# Substitutions in a nanobody designed against a Salmonella metallopeptidase domain

The target is the M10 family metallopeptidase C-terminal domain-containing protein of Salmonella enterica.

Target sequence: PENPDTLMDFVSGTDKINVSVAMKNANVGALAFVSEMTGKAGETVLTYDEQSGKGNVAIDLTGDGKADLLIRTYGRVTAEDIVASKN

Starting nanobody, numbered sequentially along the chain: DVQLQASGGGSVQAGGSLRLSCVASQNLYSFYNIGWYRQVPGSQRERVALITGLILIYAGSVEGRFTISRDNAKNSIYLQMNNLKPEDSAVYYCRARSRGVYWGQGTQVTVSS

The predicted pose of the binder on its target:
């Protein structure tokens, strides 16, 4: 059996990634899309590896400057693919 | 050897709501991907909603209208479908994934305009 990968089923541009439960659990009210983390909770870095065609979403939920939530995707992820709060 | 029993389908008018349920024969803690798929005759099965850890994945066409949830005490997965549209008509299947993939029997959802 193959080792499971988190979110290898995700198809950027078709699917939405809802992180609102993770935000609520970490008591984070909003995301900020940045190029690098600076130690504020909610900072989110979106990266894309041109060679492999895979994207990453890294979210610092605790404000320690390190990603606490990592999501790997096929294709580039934009901020519009991410749902950070629910109605 | 894992059994998934889906229910809750039916016929509704556009704008209506339905809640699908899927009961597993064993606890869901051992499954890391749990979700709902749908299929229209002649088409490939498409992912509608997925739970993996604390992350919820929705097809863009249903985001904001459908809500997936789980109740581990009842070994159940739910799909709350609001503001239904005719294009949501399909057979809906629940799916659980661990080392293997397990599917429930389909439940028909029909939305009339």

All structures and binding outcomes here are computed predictions, not measurements.

Design 1. Substituting the nanobody's Ile57 to Thr and Tyr58 to Gly, both in CDR2, is predicted to be severely damaging. In the parent, here the starting sequence, Ile57 rests against target Leu7 and Ile17, while Tyr58 lies against target Asn18 and forms a main-chain hydrogen bond with target Lys16. The variant cannot be placed reliably on the target. Lost nonpolar surface and the flexibility of glycine could both contribute.

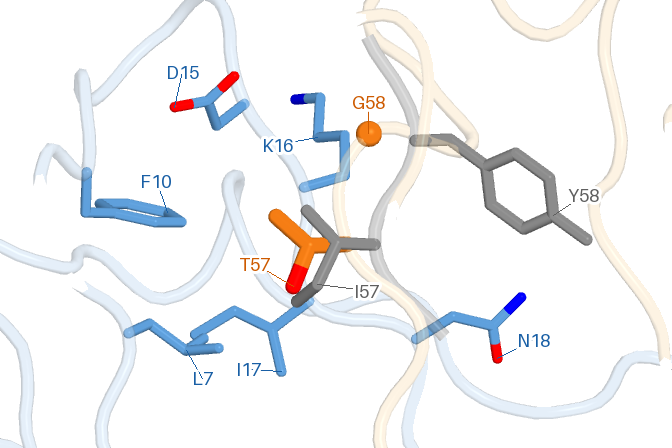
Ile57 to Thr and Tyr58 to Gly near target Leu7, Lys16, Ile17 and Asn18, with old side chains in gray, new ones in orange and target residues in blue. Each close-up shows one of several predicted models, with close polar atoms joined by dashes; some don't hold up in repeat predictions, and the text doesn't count them.

Design 2. Tyr32 to His, in CDR1, leaves computed binding essentially unchanged. Tyrosine leans on target Pro4, whereas histidine makes no lasting contact, so this interaction appears dispensable. The parent is retained.

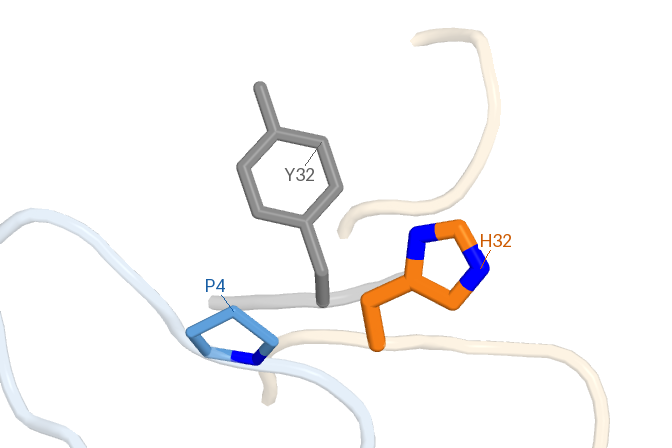
Tyr32 to His beside target Pro4.

Design 3. With Leu54 to Val and Tyr58 to Trp, computed binding goes down sharply. The parent's Leu54 sits against Val21, Ala22 and Asn25 of a target helix, and Tyr58 runs alongside the target strand. No dependable binding geometry emerges for the variant. Valine may be too short or tryptophan too bulky, but their effects cannot be separated.

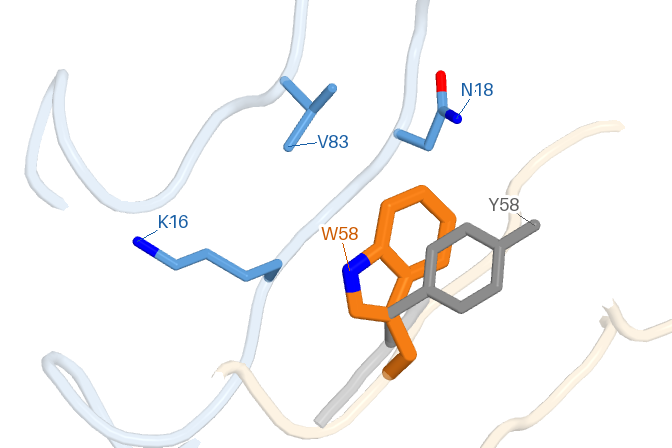
Tyr58 to Trp near target Lys16, Asn18 and Val83.

Design 4. Leu54 to Asn is predicted to destabilize the complex, and the nanobody's placement again becomes uncertain. Asparagine is close to leucine in size but polar, which suggests that the helical patch around target Val21 and Ala22 needs a hydrophobic partner.

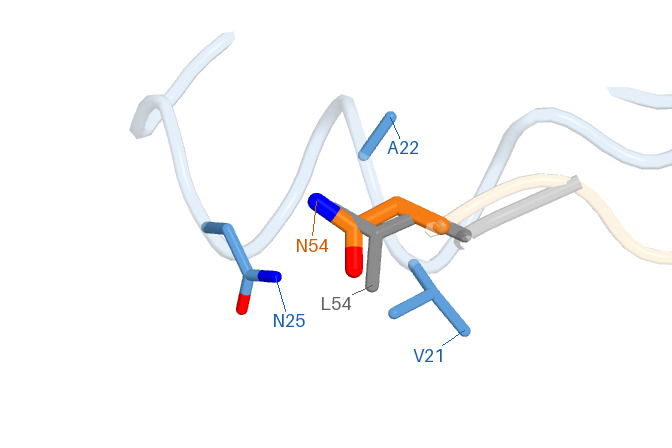
Leu54 to Asn near target Val21, Ala22 and Asn25.

Design 5. For Ile55 to Val together with Leu56 to Phe, the predicted effect is positive. Val55 preserves the contacts with target Leu69 and Ile71 and also meets target Val19. Phe56 keeps the main-chain hydrogen bond to target Asn18 and adds contact with target Val21. Fuller coverage of this hydrophobic surface is a plausible cause, although neither substitution can be credited alone. This design becomes the parent.

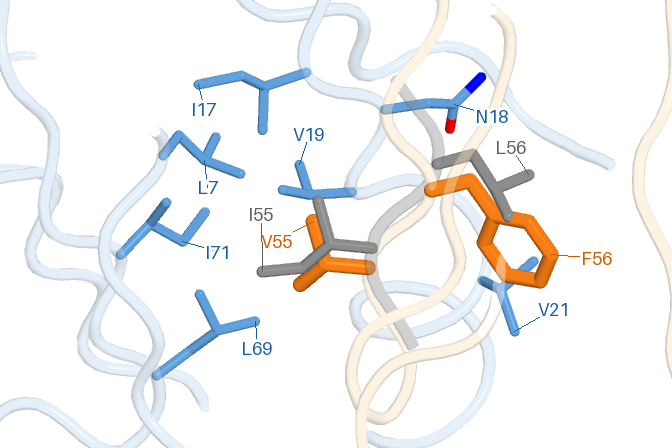
Ile55 to Val and Leu56 to Phe among target Asn18, Val19, Val21, Leu69 and Ile71.

Design 6. Tyr29 to Asp, combined with the reversion Phe56 to Leu, is predicted to be tolerated, with no gain over the parent. Position 29 in CDR1 has no persistent target contact with either side chain. Leu56 holds the backbone bond to target Asn18 but loses target Val21. The phenyl ring therefore seems inessential, unless Asp29 offsets its loss. Neither substitution is kept.

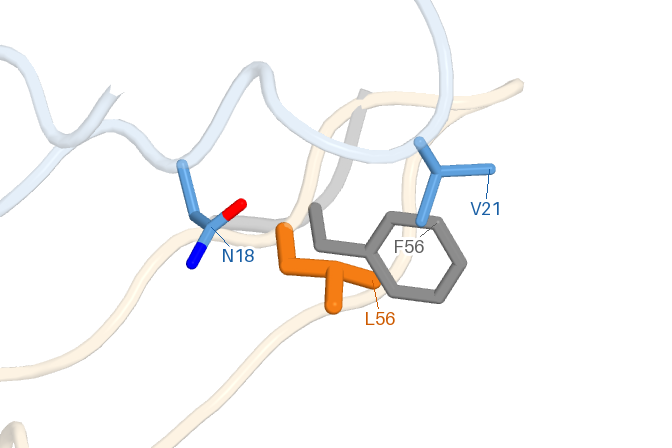
Phe56 to Leu beside target Asn18 and Val21.

Design 7. Ile57 to Val has a neutral predicted effect. The shorter side chain still touches target Leu7 but no longer reaches target Ile17. A slightly smaller hydrophobic residue appears sufficient here, though it offers no advantage, and Ile57 stays.

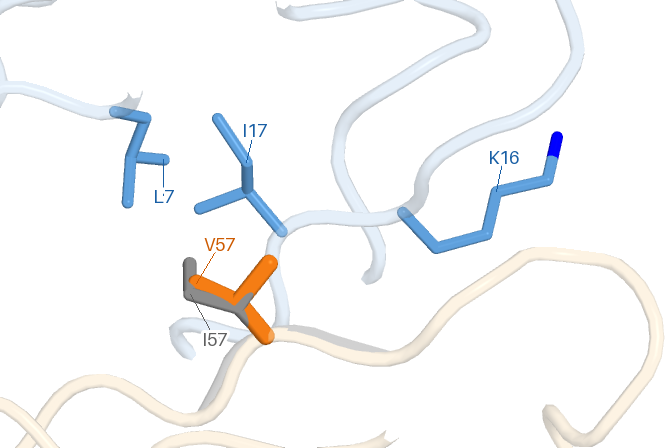
Ile57 to Val near target Leu7, Lys16 and Ile17.

Design 8. The pair Val55 to Leu and Phe56 to Tyr is predicted to be damaging. Leu55 retains target Val19, Leu69 and Ile71 and extends to target Asp5, while Tyr56 reproduces the contacts of phenylalanine. Since no contact is lost, the cause is unclear. Leucine may fit less well than a β-branched residue, or the added hydroxyl may be unfavorable.

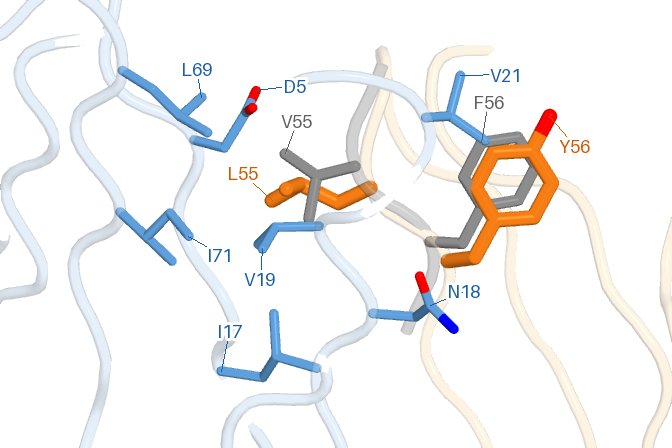
Val55 to Leu and Phe56 to Tyr near target Asp5, Asn18, Val19, Val21, Leu69 and Ile71.

Design 9. Asn33 to Asp, in CDR1, is predicted to stabilize the complex. Neither residue engages the target consistently, so direct contacts do not explain the gain. The added negative charge might act indirectly on the nanobody's loops. Asp33 is carried forward in the new parent.

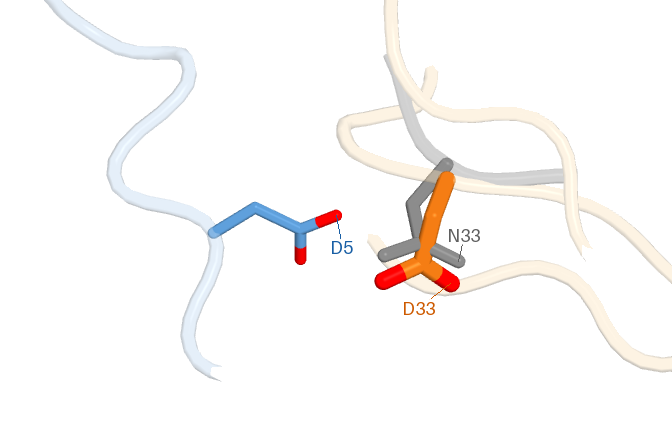
Asn33 to Asp with target Asp5 nearby.

Design 10. When Tyr58 is changed to Ile, computed binding goes down. The main-chain hydrogen bond to target Lys16 survives, and isoleucine even adds side-chain contact with that residue. The contacts do not account for the decline, but they show that an extra contact need not improve a prediction.

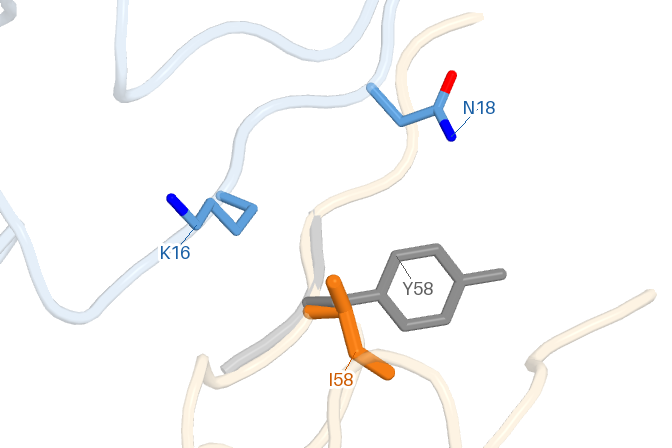
Tyr58 to Ile beside target Lys16 and Asn18.

Design 11. The predicted effect of Thr52 to Gly, in CDR2, is negative. In the current parent Thr52 forms a hydrogen bond with target Asp5, and glycine makes no stable contact in its place. Loss of that bond is a likely cause, perhaps compounded by a more flexible loop.

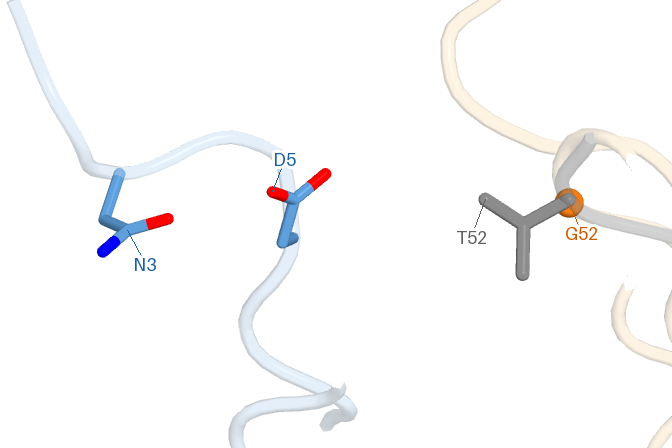
Thr52 to Gly near target Asn3 and Asp5.

Design 12. Leu54 to Lys is predicted to destabilize the complex strongly. Leucine lies against target Ala22 and Asn25 in this parent, whereas lysine only grazes Ala22. A hydrogen bond from the nanobody's framework Arg47 to the backbone of target Met8 also disappears. As with asparagine, a polar group seems a poor match for the helix surface.

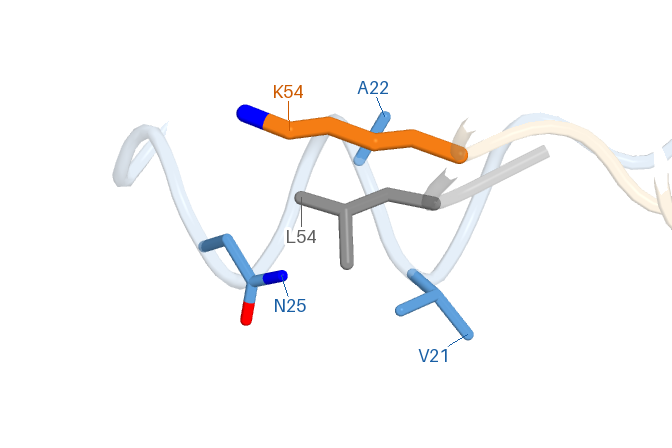
Leu54 to Lys near target Val21, Ala22 and Asn25.

Design 13. Tyr32 to Ile is predicted to be tolerated without benefit, and is not kept. The contact with target Pro4 is lost. Elsewhere, the nanobody's Arg47 shifts its hydrogen bond from the backbone of target Met8 to that of Asp9, and Ile57 trades target Leu7 for Met8. These arrangements appear roughly equivalent.

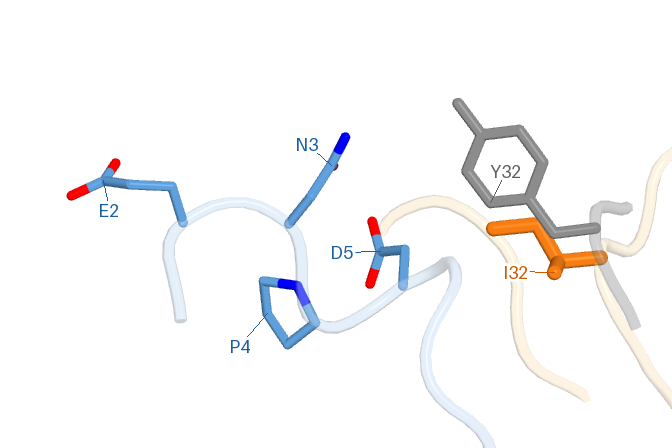
Tyr32 to Ile near target Glu2, Asn3, Pro4 and Asp5.

Design 14. Tyr58 to Arg is predicted to be damaging. Arginine keeps the main-chain bond to target Lys16, so the contacts again offer no explanation. Because both a hydrophobic and a charged replacement fall short, the shape of tyrosine may matter in a way that the backbone pairing does not reveal.

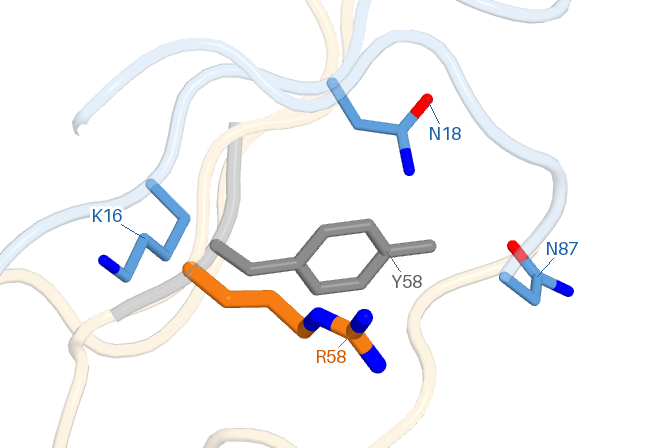
Tyr58 to Arg near target Lys16, Asn18 and Asn87.

Design 15. With Ala59 to Val, in CDR2, computed binding stays about level. Both side chains merely brush Thr14 and Asp15 in a target loop, so the modest added bulk appears to create no useful contact. The parent stands.

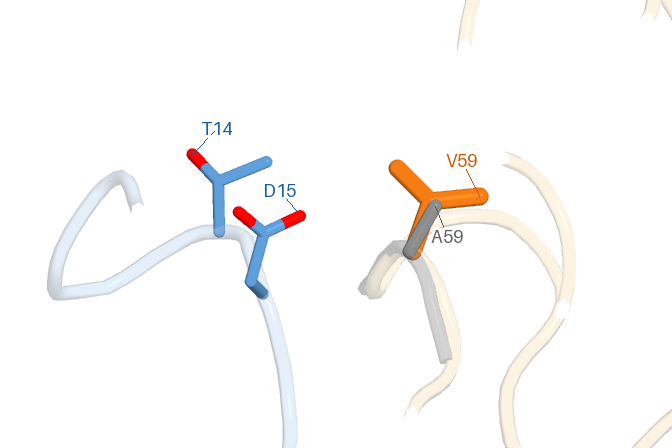
Ala59 to Val beside target Thr14 and Asp15.

Design 16. Tyr32 to Trp makes no appreciable difference to computed binding and is not adopted. The larger ring does not maintain contact with target Pro4, while the nanobody's Arg47 gains a hydrogen bond to the backbone of target Asp9. With histidine, isoleucine and tryptophan all tolerated, position 32 appears permissive.

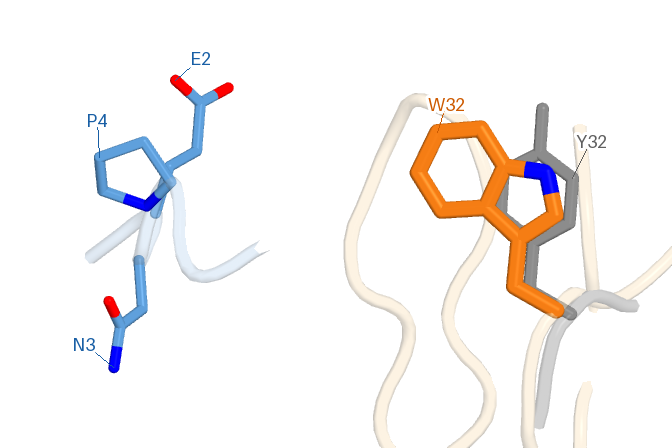
Tyr32 to Trp near target Glu2, Asn3 and Pro4.

Design 17. Ala59 to Phe is predicted to be highly advantageous. The ring lies against target Asp15, which alanine and valine scarcely reach, and the neighboring framework contacts reorganize. The nanobody's Gly60 exchanges its main-chain bond with target Thr14 for one to Asp15, and Ser61 takes over the pairing with Thr14. Arg47 gives up its salt bridge with target Asp15 and bonds to the backbone of target Asp9. That last bond also arose in neutral designs, so the gain more probably reflects the ring and the new backbone bonds. This design becomes the parent.

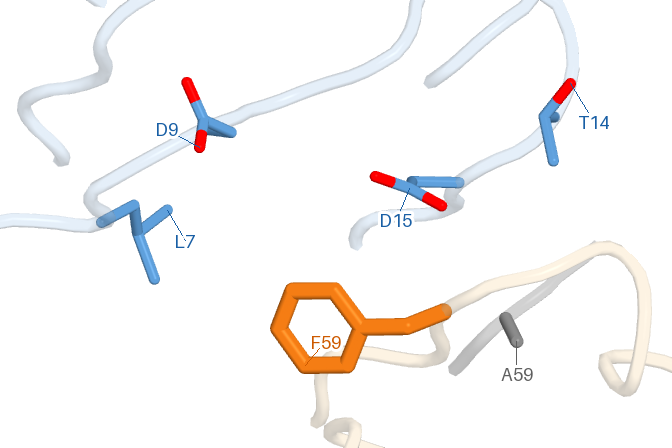
Ala59 to Phe near target Leu7, Asp9, Thr14 and Asp15.

Design 18. For Ser98 to Asn, in CDR3, the predicted effect is negligible. Neither side chain has a sustained contact with the target. The nanobody's Tyr32 picks up target Asn3 and Ile57 moves from target Leu7 to Met8, apparently with no net consequence. Ser98 is retained.

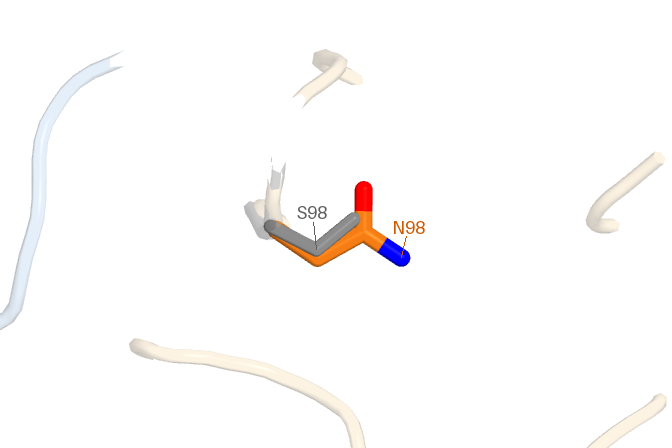
Ser98 to Asn, with no target residue close enough to be drawn.

Design 19. Phe56 to Tyr, this time alone, is predicted to be tolerated but brings no gain, so Phe56 remains. Tyrosine preserves both the main-chain bond to target Asn18 and the contact with target Val21. This points to Leu55 as the likelier liability in design 8, although the parent has changed since then.

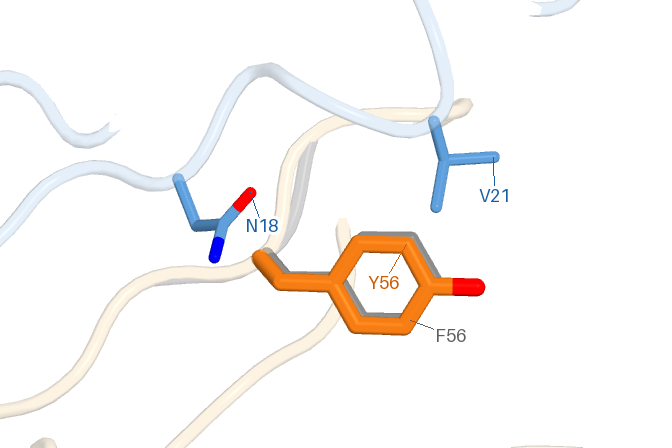
Phe56 to Tyr beside target Asn18 and Val21.

The best sequence overall is design 17, which carries Asn33 to Asp, Ile55 to Val, Leu56 to Phe and Ala59 to Phe. Its computed binding is far above that of the starting nanobody, and its interface is modelled with confidence.

Final sequence: DVQLQASGGGSVQAGGSLRLSCVASQNLYSFYDIGWYRQVPGSQRERVALITGLVFIYFGSVEGRFTISRDNAKNSIYLQMNNLKPEDSAVYYCRARSRGVYWGQGTQVTVSS

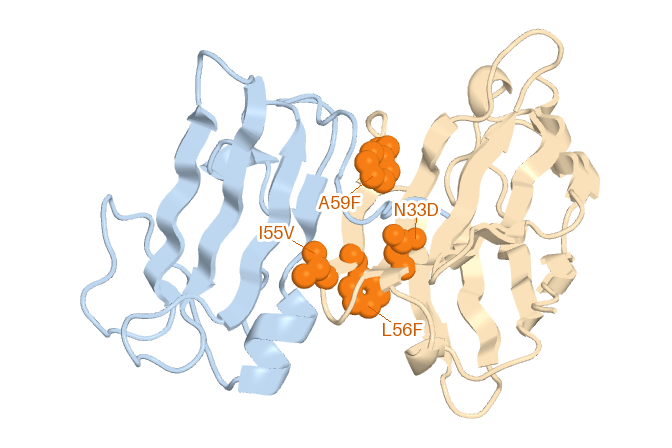
The whole final complex, with the target in pale blue, the nanobody in pale orange and the side chains that differ from the start as orange spheres.

The predictions favor a binder whose CDR2 runs along the target strand from Lys16 to Asn18, paired through the backbones of binder positions 56 and 58, with hydrophobic side chains covering the adjacent surface. They favor leucine at 54 against target Val21, Ala22 and Asn25, and a compact β-branched residue such as valine at 55 against target Leu69 and Ile71. Phenylalanine or tyrosine suits position 56 beside target Val21, although leucine may suffice, and isoleucine or valine suits 57 beside target Leu7. Tyrosine is preferred at 58. At 59, phenylalanine against target Asp15 is strongly favored over a small side chain.

Around this core, the final model has framework Gly60 and Ser61 bonded to target Asp15 and Thr14, Arg47 bonded to the backbone of target Asp9, Glu63 against target Lys16 and Val83, and CDR3 Arg97 against target Pro4. The predictions also favor keeping Thr52 and placing aspartate at 33, the latter for reasons the contacts do not show, while positions 32 and 98 accept the replacements tried. They argue against polar or charged residues at 54, glycine at 52, isoleucine or arginine at 58 and, less certainly, leucine at 55.